Q: The target is a bacterial DUF3574 domain-containing protein, with this sequence: MSGFACGEGGQRAVQEMVYFGTDTPSGSVTPEDWTRFLTETVTPRFPEGLSVWQASGQWRAASGVMVNEPTYILSLIHPGNATTDKAMRDILSSYKTRFHQEAVLRVSSAVCTSL

The starting minibinder is: MYRFVYDQEYLDDEGNPMVARRHLEIDRERGTMKQRAYYYPAGDDPDEVPDYEETEIPVTVSLN

A model of the two together, with the target as the first chain:
Amino acid sequence: MSGFACGEGGQRAVQEMVYFGTDTPSGSVTPEDWTRFLTETVTPRFPEGLSVWQASGQWRAASGVMVNEPTYILSLIHPGNATTDKAMRDILSSYKTRFHQEAVLRVSSAVCTSL
Amino acid sequence: MYRFVYDQEYLDDEGNPMVARRHLEIDRERGTMKQRAYYYPAGDDPDEVPDYEETEIPVTVSLN
Repeated sequence: MSGFACGEGGQRAVQEMVYFGTDTPSGSVTPEDWTRFLTETVTPRFPEGLSVWQASGQWRAASGVMVNEPTYILSLIHPGNATTDKAMRDILSSYKTRFHQEAVLRVSSAVCTSL
Repeated sequence: MYRFVYDQEYLDDEGNPMVARRHLEIDRERGTMKQRAYYYPAGDDPDEVPDYEETEIPVTVSLN
């Protein structure tokens, strides 16, 4: 894809932004649950760096009703190879299973890095 | 359409506490992410900050 070229000294990478809803059938994802998830599942796969924070999320549910819920946002950059893509999918799958989520929103963009 | 709002605290070059309030709009059908960011000193009322920076980039959106 010739339209995605980094200048000399830049490296192609993928910026991931993942939005984790916190409502569950039995209540909510607690801060303790979130910290454990980060420590046990996320950090081991991406030890070089990540950022997390909280947001208020809003979207239209399938019923047509607007949903509001606290969300955790995970942000990281990886090289975009098969190994790191699998690591992302494993993180999302683990969150869905552990916290009974129907879906997790993953937003990816192409970036150039220069260190 | 997915919308997210959050604040990020940071220090400016002189060490003063600042807030970046970010409004994200993610359009799955168009494959875009638009962000408005408001920057102001910590403790100030964000409703009194009239100007913002706005960007829109193409993204791949997956609902997994």

All structures and binding effects here are computational predictions, with no experimental measurement behind them.

The first design carries p.Tyr6Leu and p.Val61Pro. Binder Tyr6, in the first strand, rests on target Trp53, Ala55 and Ile73, while Val61, in the fifth, only grazes target Leu105, Arg106 and Val107. Is the pair predicted to help, hurt or be neutral?

A: Neutral, so the starting design remains the reference. Both new residues keep the old contacts. Binder Gln8 settles against target Trp53, while binder Leu24 loses contact with target Tyr19. Leucine seems an adequate hydrophobic substitute here, though opposing effects could be cancelling.

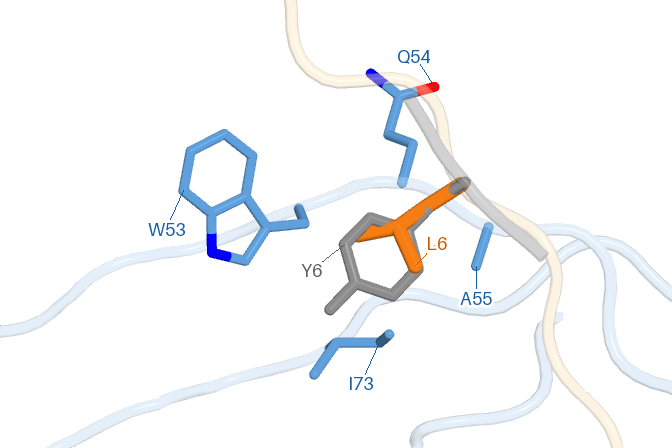
Binder p.Tyr6Leu near target Trp53, Ala55 and Ile73, with the old side chain gray, the new one orange and target residues blue. Only one of the repeated predictions is pictured each time, with dashes for its possible hydrogen bonds; a bond that most other predictions lack is treated as absent in the text.

Q: Binder Tyr2, in the first strand, lies against target Trp59 and Leu105. Does predicted binding go down with p.Tyr2Arg?

A: No, it stays about level, and the reference is unchanged. Arginine keeps both partners, although binder Asn64 loses contact with target Leu92. Its long stem and flat, charged tip may stand in for a ring beside tryptophan.

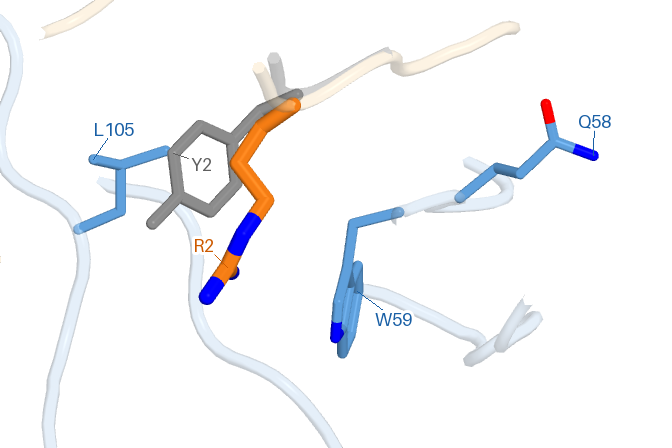
Binder p.Tyr2Arg beside target Trp59 and Leu105.

Q: Next come p.Arg3Tyr and p.Ile57Glu. Binder Arg3 makes a backbone hydrogen bond with target Gln58, and Ile57, in the fourth strand, brushes target Ser109. Is predicted binding up, down or flat?

A: Down. Tyr3 keeps the backbone bond and also leans on Gln58, while Glu57 has no lasting target contact. Replacing isoleucine with a charged residue might unsettle the binder's strand, but either mutation could be responsible.

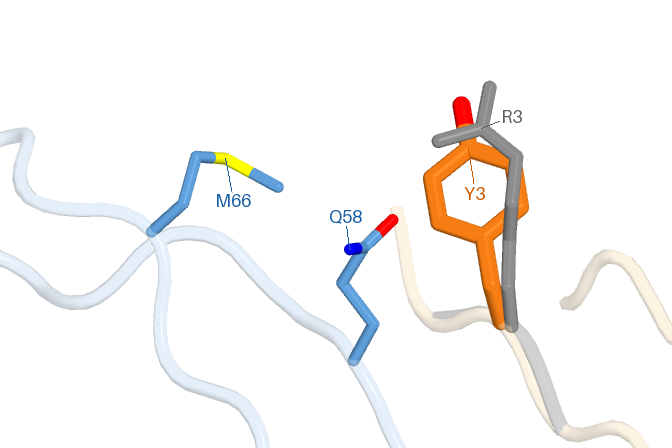
Binder p.Arg3Tyr with target Gln58 and Met66.

Q: In the binder's second strand, Leu24 touches target Tyr19, and Ile26 touches Tyr19 and Val107. Are p.Leu24Met and p.Ile26Met together expected to increase affinity?

A: No, a decrease is expected. Met26 keeps both partners, but Met24 hardly reaches Tyr19. These flexible chains may fit less snugly than the branched ones, though this design cannot separate their effects.

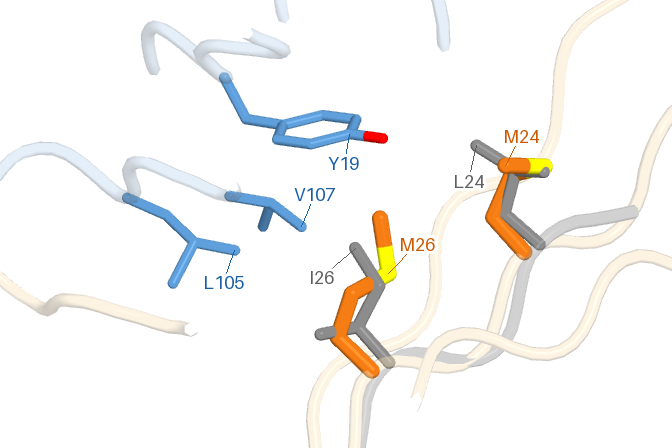
Binder p.Leu24Met and p.Ile26Met near target Tyr19, Leu105 and Val107.

Q: Binder Leu63, in the fifth strand, sits on target Ala103 and Leu105. How would p.Leu63Gln fare against the reference?

A: It is predicted to do worse. Glutamine still touches Ala103 but loses Leu105. A polar amide is probably a poor partner for this hydrophobic patch.

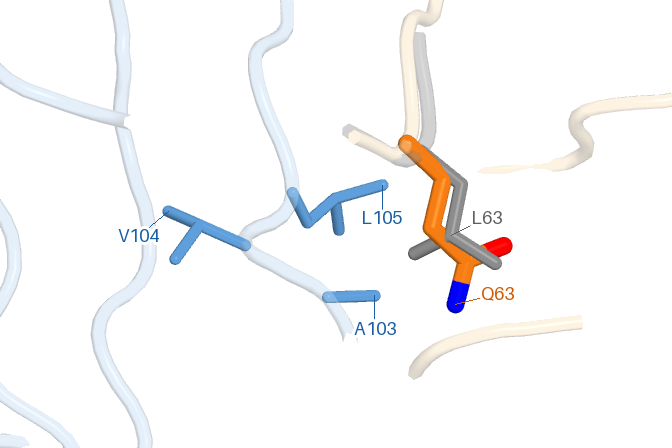
Binder p.Leu63Gln beside target Ala103, Val104 and Leu105.

Q: Consider p.Tyr2Leu with p.Val59Ile. Binder Tyr2 contacts target Trp59 and Leu105, and Val59, in a loop, contacts target Val107. Do they help, hurt or make no difference in the prediction?

A: They hurt badly, and the binder can no longer be placed reliably on the target. Leucine might cover Trp59 poorly, or isoleucine might crowd the loop, but there are no dependable contacts to settle it.

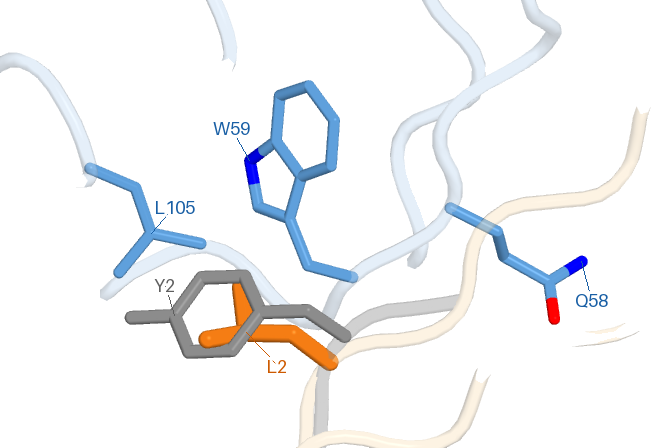
Binder p.Tyr2Leu with target Gln58, Trp59 and Leu105.

Q: Does p.Ile26Met alone, replacing the binder residue that meets target Tyr19 and Val107, lower predicted binding?

A: Yes, it goes down. Methionine touches the same residues, so the contacts do not explain the loss. Isoleucine's rigidity and preference for strands may matter. This mutation could also account for the earlier decline with paired methionines.

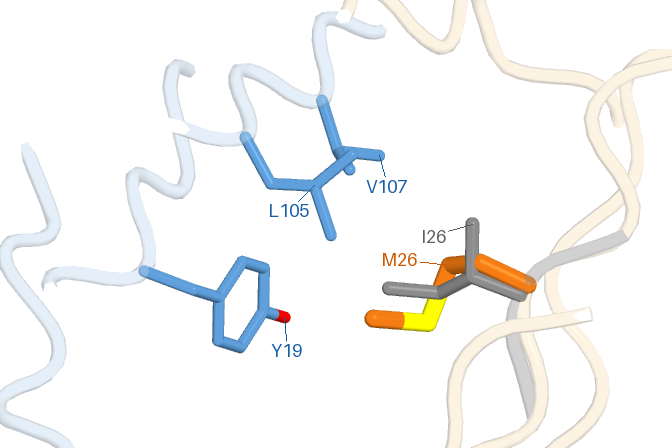
Binder p.Ile26Met near target Tyr19, Leu105 and Val107.

Q: Binder Tyr2 and Leu63 both touch target Leu105, with Tyr2 also on Trp59 and Leu63 on Ala103. Do p.Tyr2Lys and p.Leu63Ala send predicted binding up, down or nowhere?

A: Far down, leaving the binding arrangement uncertain. Losing both a ring and a leucine plausibly strips hydrophobic cover from Leu105, but each mutation's share is unknown.

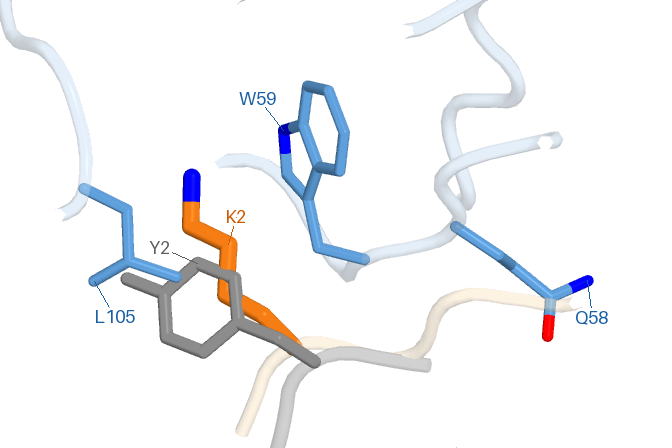
Binder p.Tyr2Lys beside target Trp59 and Leu105.

Q: Binder Met1, at the chain's start, skims target Gln58, Trp59 and Arg60, and Tyr6 rests on target Trp53, Ala55 and Ile73. Is an affinity increase expected from p.Met1Phe with p.Tyr6Phe?

A: No, little change is expected, and neither is kept. Phe1 remains peripheral, Phe6 preserves the tyrosine's contacts, and binder Gln8 again settles on Trp53. The hydroxyl of Tyr6 appears dispensable.

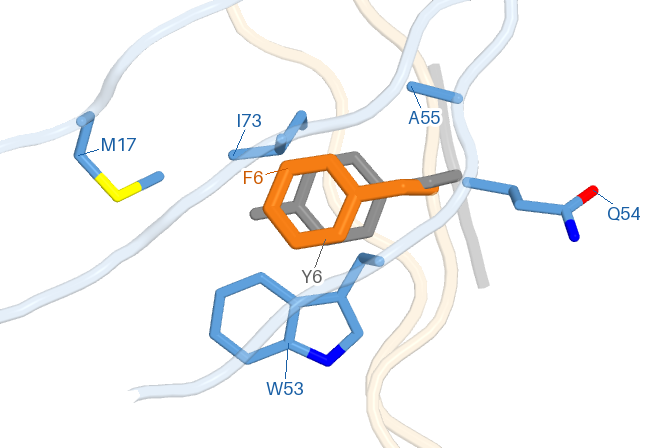
Binder p.Tyr6Phe near target Trp53, Ala55 and Ile73.

Q: Binder Val61 lightly touches target Leu105, Arg106 and Val107. The terminal Asn64 meets Leu92 in a target helix and makes a backbone hydrogen bond with target Val104. How would p.Val61Tyr with p.Asn64Trp compare with the reference?

A: Far worse in the prediction, which offers no trustworthy docking. One or both bulky rings may obstruct the pairing of the binder's fifth strand with the target.

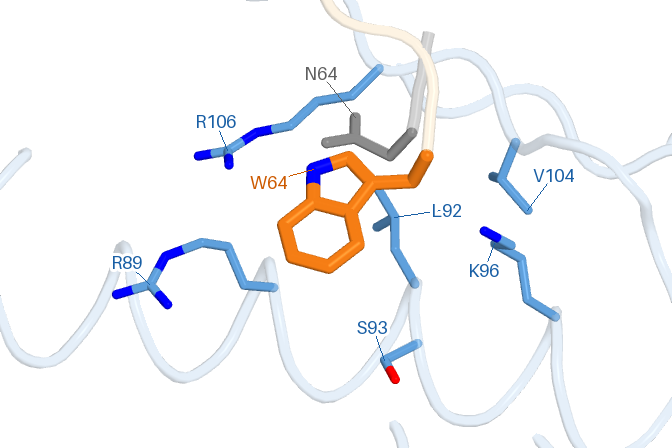
Binder p.Asn64Trp among target Leu92, Lys96, Val104 and Arg106.

Q: Now p.Tyr2Ala and p.Tyr6Arg replace the binder rings on target Trp59 and Leu105, and on Trp53, Ala55 and Ile73, respectively. Is the predicted effect helpful, harmful or neutral?

A: Very harmful, and the position of the binder becomes doubtful. Alanine offers little surface, while arginine brings charge to a hydrophobic patch. Either could undermine the first strand's hold.

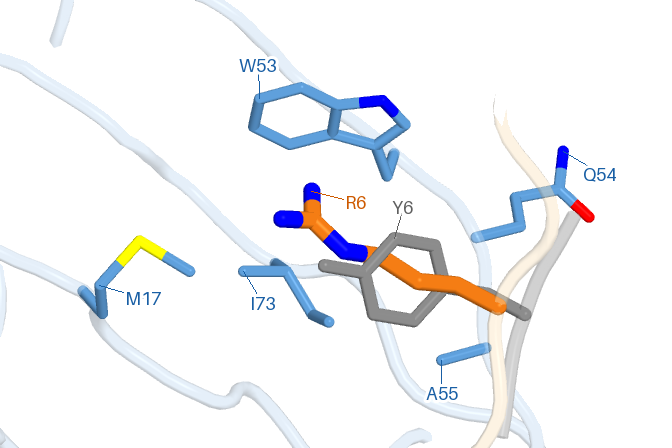
Binder p.Tyr6Arg near target Trp53, Ala55 and Ile73.

Q: Binder Phe4, in the first strand, nestles among target Tyr19, Gly57, Thr71 and Leu105. Does predicted binding fall with p.Phe4Glu?

A: Yes, steeply, and no convincing complex emerges. Glycine's lack of a side chain probably leaves a hollow for the ring. Glutamate would fill it poorly and pay to bury its charge.

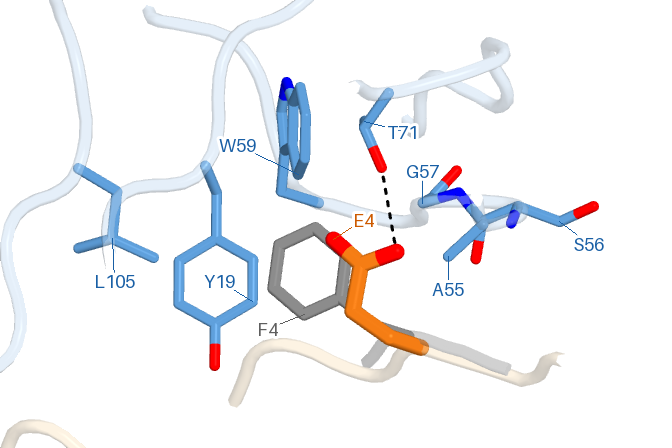
Binder p.Phe4Glu among target Tyr19, Gly57, Thr71 and Leu105.

Q: Take p.Tyr2Phe with p.Gln8Glu. Binder Tyr2 lies on target Trp59 and Leu105, and Gln8, farther along that strand, only grazes target Trp53. Up, down or flat for predicted binding?

A: Up, and this design becomes the reference, with both mutations carried forward. Phe2 keeps the same partners, while Glu8 rests more fully on Trp53. A less polar ring may suit the first site, and glutamate may sit better at the second. Neither can be credited alone, and Gln8 reached Trp53 in earlier designs without an overall gain.

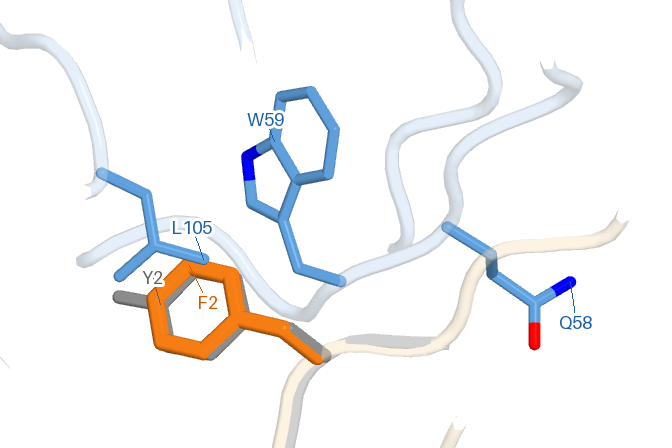
Binder p.Tyr2Phe beside target Trp59 and Leu105.

Q: On this new reference, binder Tyr6 still contacts target Trp53, Ala55 and Ile73. Is p.Tyr6Met expected to raise affinity?

A: No, it is expected to lower it. Methionine keeps the same neighbors, so no lost contact accounts for this. Since designs with leucine or phenylalanine held level, the drawback may be its slender, flexible shape.

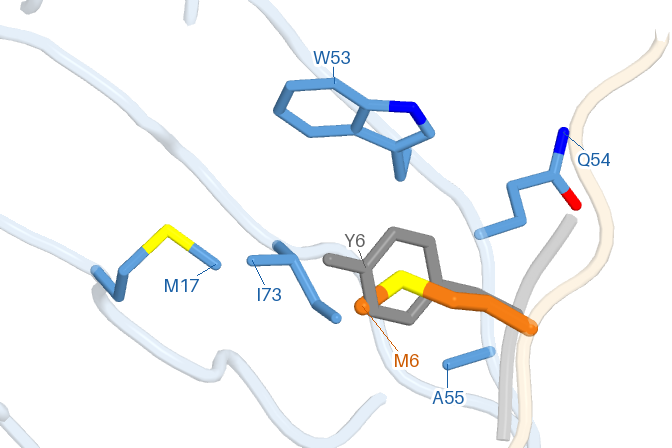
Binder p.Tyr6Met near target Trp53, Ala55 and Ile73.

Q: Binder Leu24 leans on target Tyr19 from the second strand. Were the binder to carry p.Leu24Gln, how would it fare?

A: It is predicted to do far better, and it becomes the reference, keeping Phe2 and Glu8. Gln24 forms a hydrogen bond with Tyr19. The amide probably satisfies the tyrosine's hydroxyl, which neither leucine nor methionine does well. As the only mutation, it can take the credit.

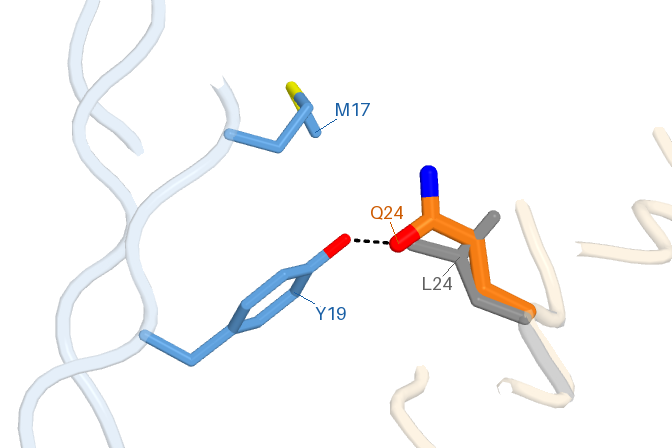
Binder p.Leu24Gln with target Met17 and Tyr19.

Q: Binder Phe4 sits among target Tyr19, Gly57, Thr71 and Leu105, and Val5 makes a backbone hydrogen bond with target Ser56. Are p.Phe4Arg and p.Val5Leu predicted to help, hurt or be neutral?

A: They hurt greatly. Leu5 keeps the backbone bond. Arg4 still touches Tyr19 and Gly57 and adds a hydrogen bond to the backbone of target Gln58, but loses Thr71 and Leu105. That bond probably cannot replace the ring's hydrophobic fit, in line with the glutamate result, though Leu5 may contribute.

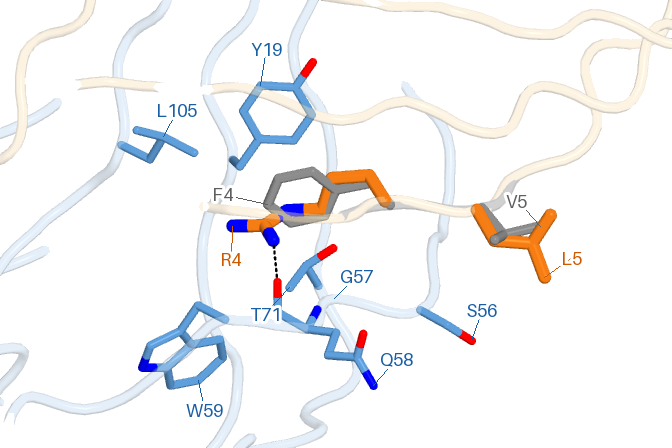
Binder p.Phe4Arg and p.Val5Leu near target Tyr19, Ser56, Gly57, Gln58, Thr71 and Leu105.

Q: Binder Tyr6 and Glu8 both touch target Trp53, and Tyr6 also reaches Ala55 and Ile73. Does predicted binding drop with p.Tyr6Met plus p.Glu8Phe?

A: Yes, sharply. Both new residues keep those partners, and binder Asn64 regains target Leu92, so the contacts give no clear cause. Methionine is suspect from its earlier result, while the effect of Phe8 is unresolved.

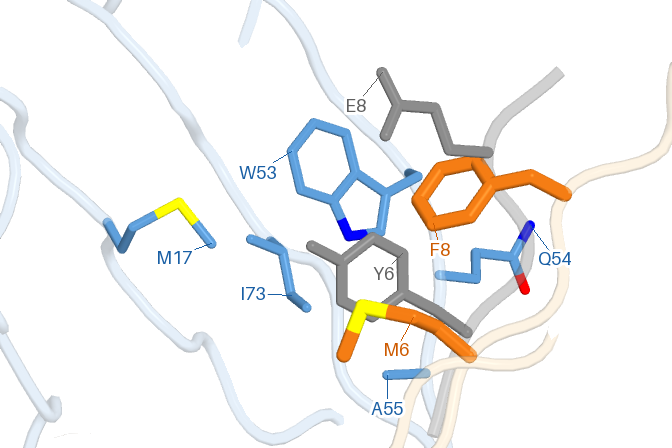
Binder p.Tyr6Met and p.Glu8Phe near target Trp53, Ala55 and Ile73.

Q: And p.Tyr6Met alone on the Gln24 reference, replacing the ring on target Trp53, Ala55 and Ile73: is predicted binding up, down or flat?

A: Far down. Met6 keeps Ala55 and Ile73 but now loses Trp53, while binder Asn64 again meets target Leu92. Methionine apparently covers this patch less dependably, and it can produce a large loss without Phe8.

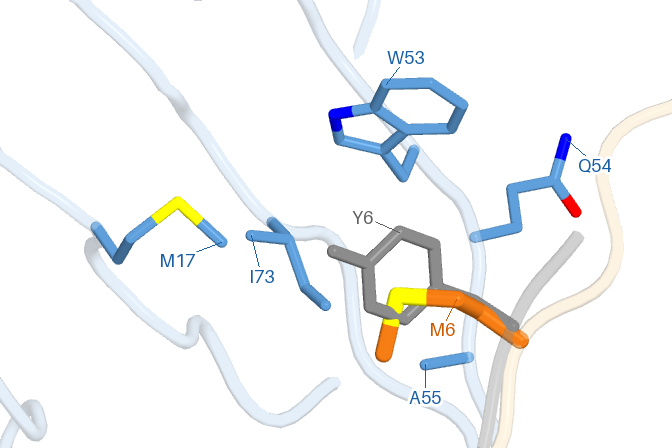
Binder p.Tyr6Met with target Met17, Trp53, Ala55 and Ile73.

Q: Binder Val59 rests on target Val107 from its loop. Is p.Val59Asn expected to increase affinity?

A: No, a large decrease is expected. Asn59 stays on Val107 and hydrogen-bonds to target Ser109. Binder Ile26, Val61 and Asn64 also gain contact with target Leu105, Val107 and Leu92, respectively. These additions do not explain the loss; perhaps placing an amide against Val107 costs more than they return.

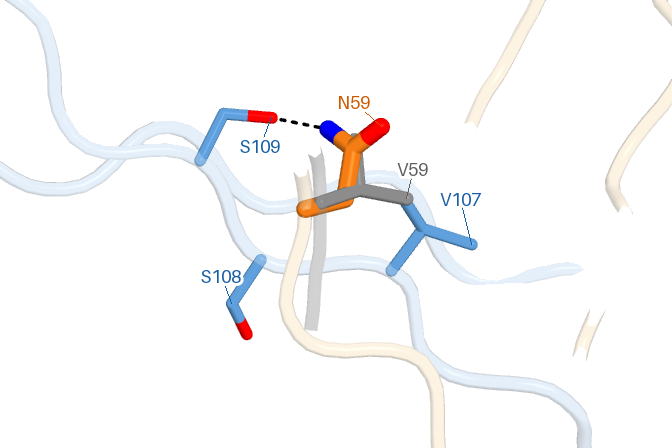
Binder p.Val59Asn beside target Val107, Ser108 and Ser109.

Q: Which design is best overall?

A: The one carrying p.Tyr2Phe, p.Gln8Glu and p.Leu24Gln. It is predicted to bind far better than the starting design, with a confidently modelled interface.

Its sequence is: MFRFVYDEEYLDDEGNPMVARRHQEIDRERGTMKQRAYYYPAGDDPDEVPDYEETEIPVTVSLN

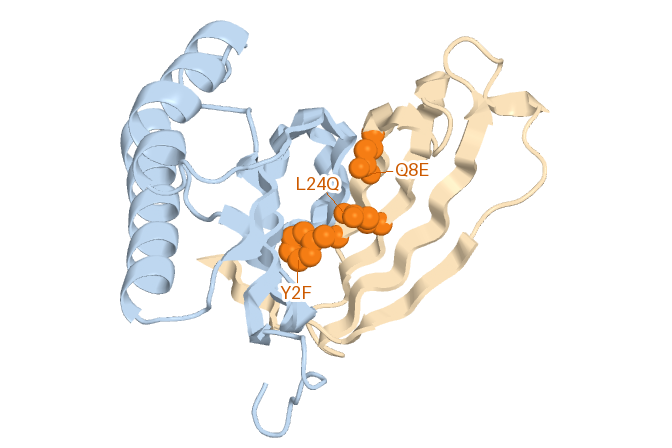
The final complex, with the target pale blue, the binder pale orange and side chains that differ from the start as orange spheres.

Q: What does this target want from a binder?

A: The predictions favor a binder that pairs with two target strands. Binder Arg3 and Val5 make backbone hydrogen bonds with target Gln58 and Ser56, while binder Thr60, Ser62 and Asn64 do so with target Ser108, Arg106 and Val104.

Between those strands, they favor well-fitting hydrophobic side chains on the binder: phenylalanine at 4 over target Gly57, isoleucine at 26 and valine at 59 against target Val107, and leucine at 63 on target Leu105. Position 6 suits tyrosine, and apparently phenylalanine or leucine. Position 2 suits a ring against target Trp59, though arginine is tolerated, and the best design pairs Phe2 with Glu8 on target Trp53. The clearest single predicted gain is polar: glutamine at 24, hydrogen-bonding to target Tyr19.

The predictions disfavor charge at binder position 4, methionine at 6 or 26, and amides at 59 or 63. Evidence against small or flexible replacements such as alanine and lysine at 2, or bulky rings at 61 and 64, comes only from combined mutations. An added hydrogen bond appears worthwhile where it does not displace a needed hydrophobic side chain.